The starting design is a 77-residue minibinder that lays two helices against a glutaredoxin from Alphaproteobacteria. Every structure and outcome here is computed, and nothing has been measured.

Target: MFVEIWGKDNCPFCDKAKALAERQGHDYTYKKLGQDFEMGFIAEEFPEARTFPQIKVNGNYCGGYTEYETLVGKL

Starting design: NNNNISPEVKQHIRSFDDSAEKVQKYLNQGERKEAKEYFKFLEGDLDDAEDYLEAGELPREEFERMKKIVEELKRRL

On the binder's first helix, Glu8 forms a salt bridge with target Lys16, while Gln11, Arg14, Ser15 and Asp18 gather around target Asn10. On the second, Phe41 nestles among target Met39, Ile42 and the loop from Ala49 to Phe52, and Asp47 pairs with target Arg50. Each candidate makes swaps in the template, the best binder so far.

Q: What does serine in place of Glu8 do?

A: It is predicted to diminish binding. Serine still touches target Pro12, but it is short and uncharged, and losing the salt bridge to target Lys16 is the likely cost.

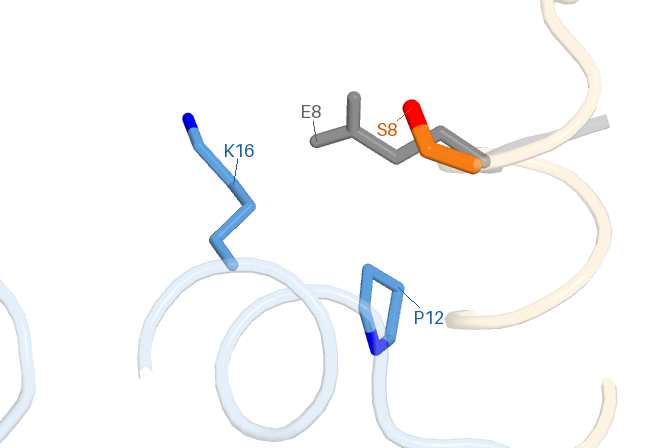
Serine in place of Glu8 near target Pro12 and Lys16, with the old side chain gray, the new one orange and target residues blue. The close-ups each come from a single predicted structure, whose polar contacts are dashed; the discussion ignores those that don't recur across predictions.

Q: What about tryptophan in place of Tyr38 and valine in place of Lys40?

A: This candidate is expected to be a stronger binder and becomes the template. The larger ring keeps target Met39 and also reaches Leu33. Valine stays against target Arg50 but loses lysine's hydrogen bond to the target backbone, and Asp45 loses its bridge to target Lys8. Added hydrophobic contact may outweigh these losses, though neither swap is tested alone.

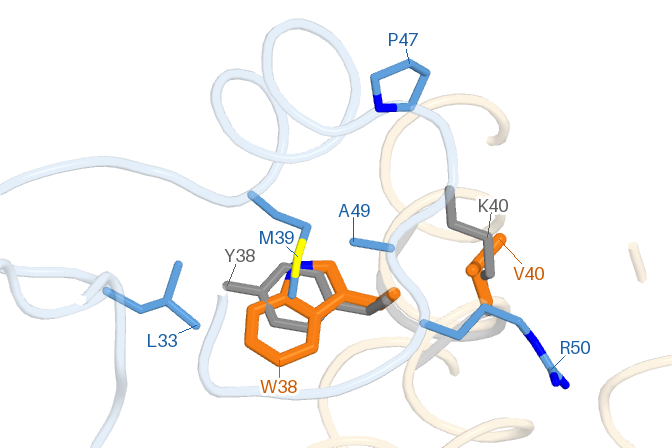
Tryptophan in place of Tyr38 and valine in place of Lys40, near target Leu33, Met39 and Arg50.

Q: How do alanine in place of Gln11, glutamate in place of Asp18 and glutamine in place of Glu62 fare?

A: Predicted binding is about the same, so the template stays. Alanine keeps target Asn10 and Pro12 while losing Cys11, glutamate preserves the hydrogen bond to target Asn10, and position 62 makes no lasting contact either way.

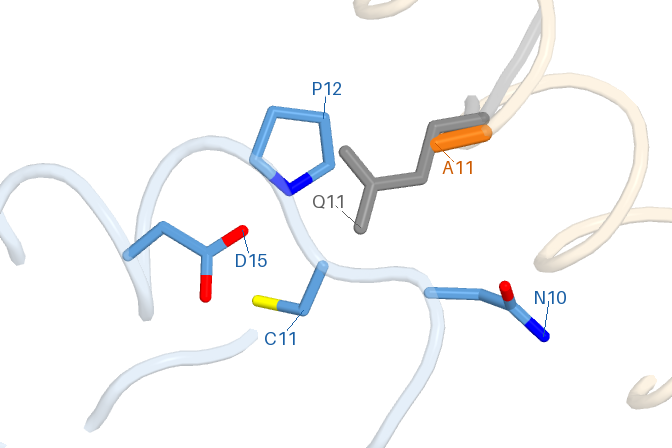
Alanine in place of Gln11, near target Asn10, Cys11 and Pro12.

Q: What follows from tyrosine in place of Gln11, tryptophan in place of Val40 and leucine in place of Phe41?

A: The swaps are predicted to diminish binding sharply. The binder cannot be placed reliably, so no new contacts explain this. Removing the well-surrounded Phe41 ring is one plausible cause.

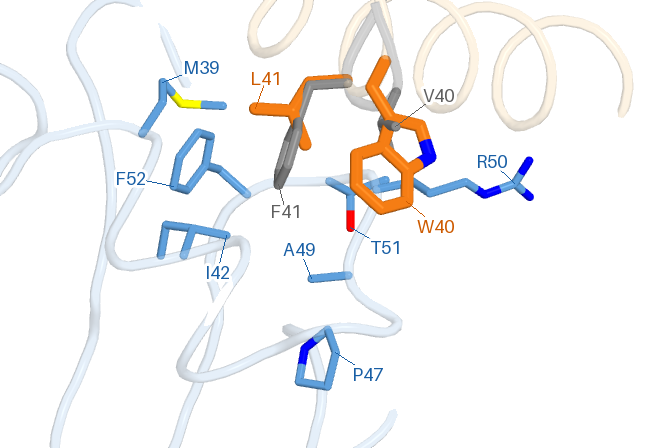
Tryptophan in place of Val40 and leucine in place of Phe41, with target Met39, Arg50 and Phe52.

Q: And alanine in place of Arg14, phenylalanine in place of Asp18 and alanine in place of Glu37?

A: A much weaker binder is expected. Positions 14 and 18 both lose hydrogen bonds to target Asn10, whose amide probably needs polar partners. Position 37 shifts from target Ala43 to Met39.

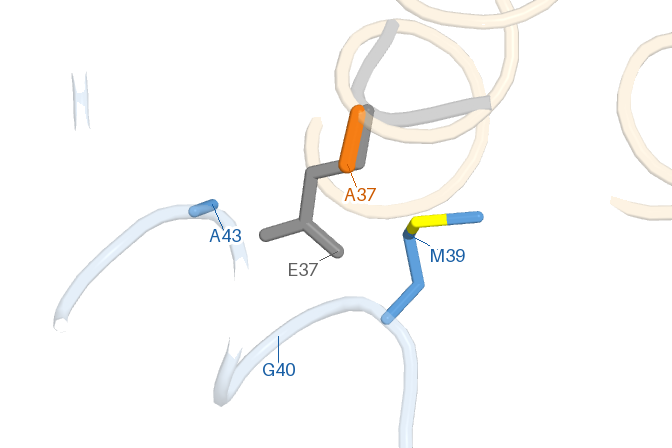
Alanine in place of Glu37, near target Met39 and Ala43.

Q: What happens with tryptophan in place of Glu8 and leucine in place of Gln11?

A: The pair is predicted to diminish binding greatly. Tryptophan lies against target Pro12 and Lys16 but cannot form a salt bridge, and leucine loses target Cys11. Bulk seems a poor substitute for charge here.

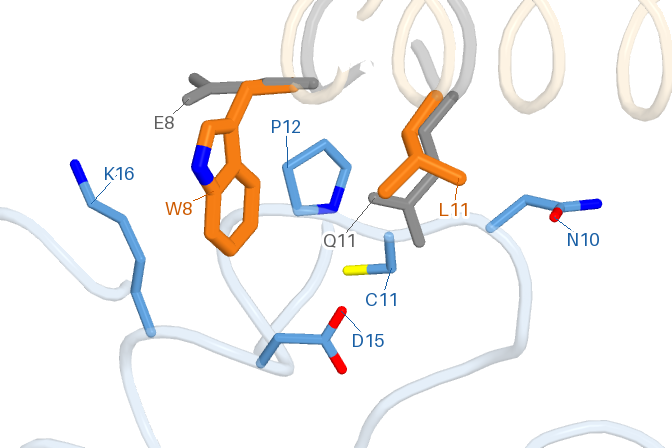
Tryptophan in place of Glu8 and leucine in place of Gln11, near target Asn10, Pro12 and Lys16.

Q: What of histidine in place of Glu8, isoleucine in place of Asp18 and asparagine in place of Asp47?

A: This is expected to be a far weaker binder. The salt bridges to target Lys16 and Arg50 disappear, along with a hydrogen bond to target Asn10. Asp45 regains its bridge to target Lys8, apparently too little to compensate.

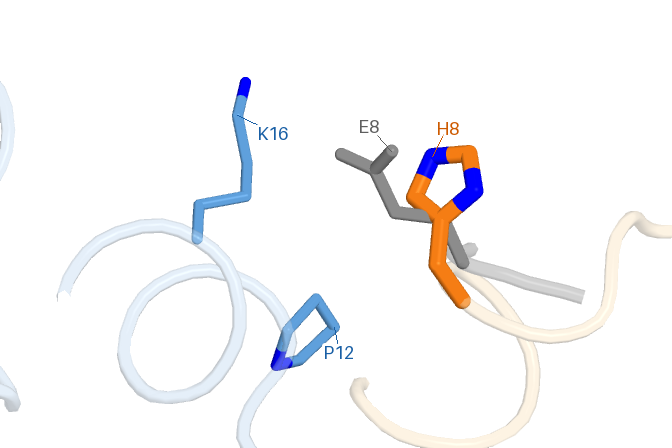
Histidine in place of Glu8, near target Pro12 and Lys16.

Q: How about glutamine in place of Glu8, tyrosine in place of Phe41 and valine in place of Asp47?

A: Together they are predicted to diminish binding steeply. Tyrosine keeps all of phenylalanine's neighbors, so suspicion falls on the lost bridges to target Lys16 and Arg50, although the added hydroxyl could also carry a cost.

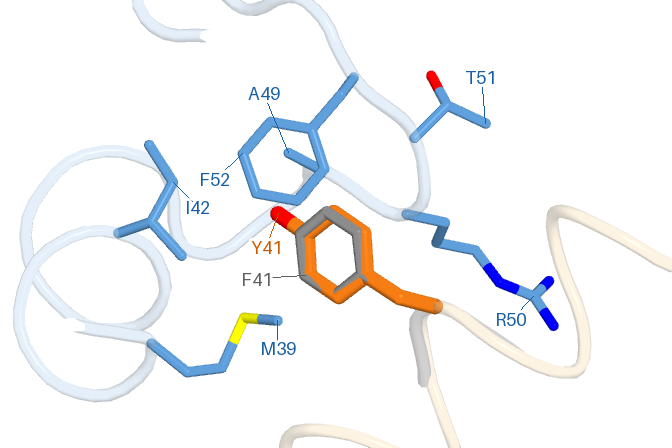
Tyrosine in place of Phe41, near target Met39, Ile42 and Phe52.

Q: What comes of tryptophan in place of Glu8 and leucine in place of Trp38?

A: The candidate is expected to be a much weaker binder. Position 8 gains target Phe13 but gives up its salt bridge, and the smaller leucine no longer reaches target Leu33. Either loss could contribute.

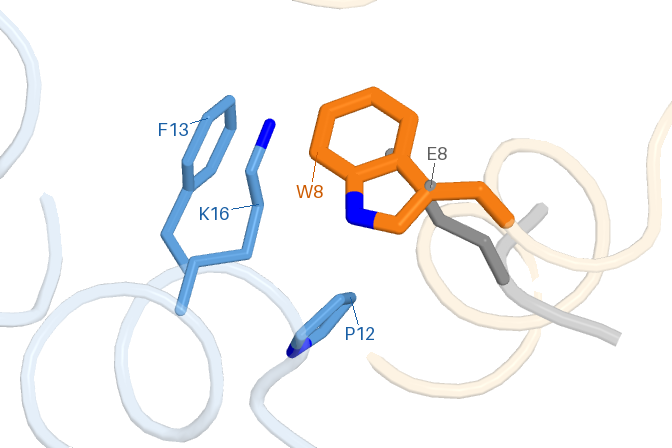
Tryptophan in place of Glu8, near target Pro12, Phe13 and Lys16.

Q: What do threonine in place of Ser15 and isoleucine in place of Glu37 do?

A: They are predicted to diminish binding severely. Threonine hydrogen-bonds to the backbone of target Asn10, giving up serine's bond to target Lys8. Isoleucine adds contact with target Met39, so the disturbed polar network may be the problem, but the effects cannot be separated.

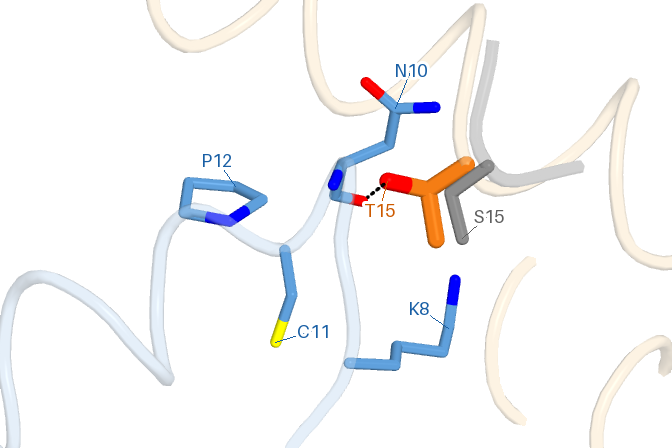
Threonine in place of Ser15, near target Lys8 and Asn10.

Q: How does arginine in place of Asp48 fare?

A: It is predicted to boost binding and joins the template. Aspartate only grazes target Thr51, whereas arginine rests against target Phe13 and Thr51 and hydrogen-bonds to the backbone of target Phe52. Its long chain and hydrogen-donating tip appear to suit this spot.

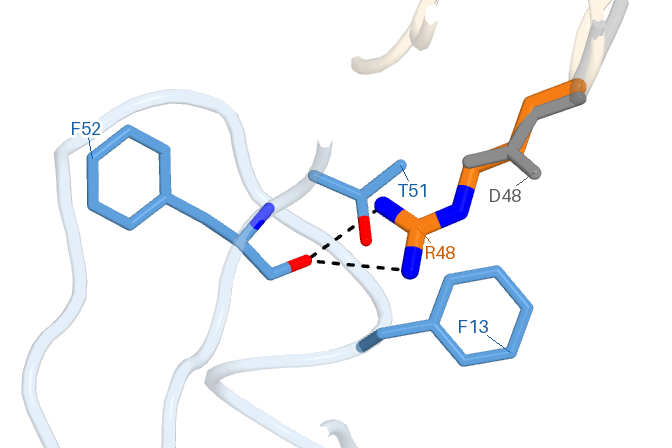
Arginine in place of Asp48, near target Phe13, Thr51 and Phe52.

Q: What about leucine in place of both Ser15 and Glu37, with tryptophan in place of Phe41?

A: A far weaker binder is expected. Both leucines gain neighbors, but Leu15 cannot hydrogen-bond to target Lys8. Tryptophan meets the same residues as phenylalanine, though it may fit them less comfortably.

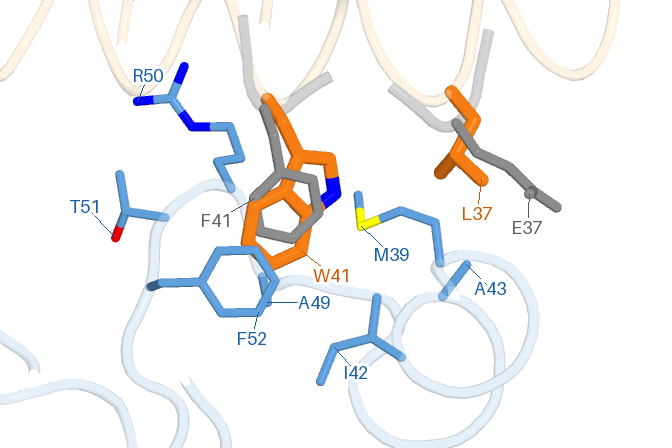
Leucine in place of Glu37 and tryptophan in place of Phe41, near target Met39, Ala43 and Phe52.

Q: And histidine in place of Arg48?

A: This swap is predicted to diminish binding. Histidine keeps target Phe13 and Thr51 but misses the backbone of target Phe52, suggesting that arginine's hydrogen bond matters.

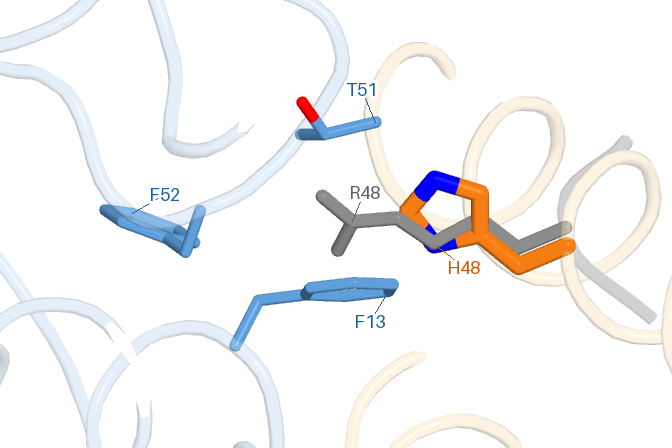
Histidine in place of Arg48, near target Phe13, Thr51 and Phe52.

Q: What happens with glutamine in place of Val40 and tyrosine in place of Gly44?

A: The result is expected to be a much weaker binder. No trustworthy arrangement of the complex emerges. Gly44 sits close to target Arg50 and Thr51, so a large ring might clash, but that is conjecture.

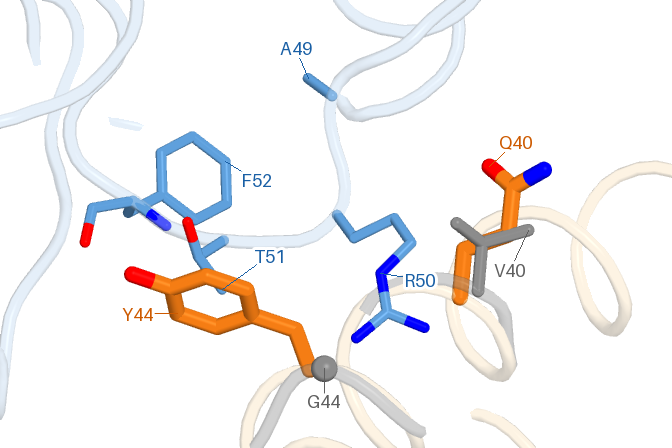
Glutamine in place of Val40 and tyrosine in place of Gly44, overlaid on the template's pose near target Arg50 and Thr51.

Q: What of leucine in place of Gln11 and threonine in place of Asp18?

A: The pair is predicted to diminish binding. Leucine drops the hydrogen bond that Gln11 makes to target Asp15 in this template, and positions 18 and 14 both lose theirs to target Asn10. A restored bridge from Asp45 to target Lys8 seems not to make up for them.

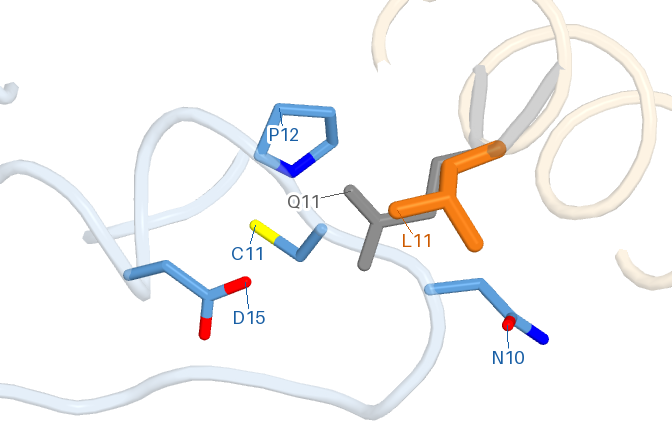
Leucine in place of Gln11, near target Asn10, Pro12 and Asp15.

Q: How do proline in place of Glu37, glutamate in place of Asp45 and isoleucine in place of Tyr52 fare?

A: They are predicted to boost binding, and all are kept. Position 37 moves from target Ala43 to Met39, and Glu45 brushes target Arg50. Position 52 gives up faint contact with target Pro12 and Phe13, and binder His12 now settles against both. Removing tyrosine may make room, but no single swap can be credited.

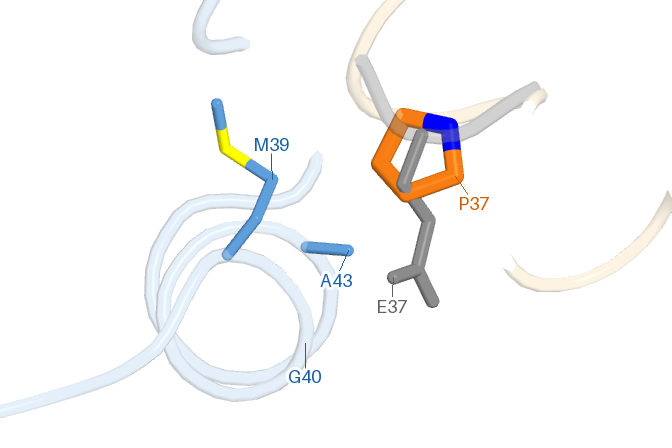
Proline in place of Glu37, near target Met39 and Ala43.

That candidate is the best overall and is expected to be a far stronger binder than the start. It carries Pro37, Trp38, Val40, Glu45, Arg48 and Ile52.

Final design: NNNNISPEVKQHIRSFDDSAEKVQKYLNQGERKEAKPWFVFLEGELDRAEDILEAGELPREEFERMKKIVEELKRRL

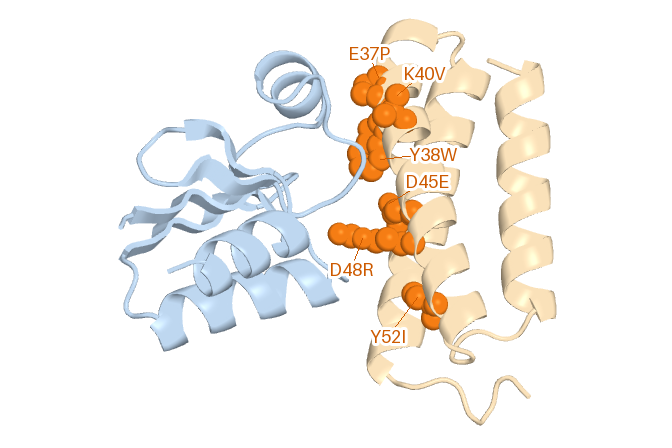
The final complex, with the target pale blue, the binder pale orange and side chains that differ from the start as orange spheres.

Against this target, the predictions favor a polar first helix: an acid at position 8 for target Lys16, serine at 15 for target Lys8, and hydrogen-bonding side chains near target Asn10. Arg14 fills that last role in the final design, and candidates that lose the bond from position 18 mostly fare poorly, although the final design does without it. Position 11 appears to tolerate alanine.

On the second helix, they favor phenylalanine at 41 amid target Met39, Ile42 and Phe52, a large aromatic at 38 reaching target Leu33, and an acid at 47 for target Arg50. Arginine at 48, bonding to the target backbone, is the one gain traced to a single swap. The predictions discourage trading the salt bridges at 8 and 47 or the first helix's hydrogen bonds for hydrophobic bulk. On the weaker evidence of combined swaps, they also discourage replacing Phe41 or putting a large residue at 44.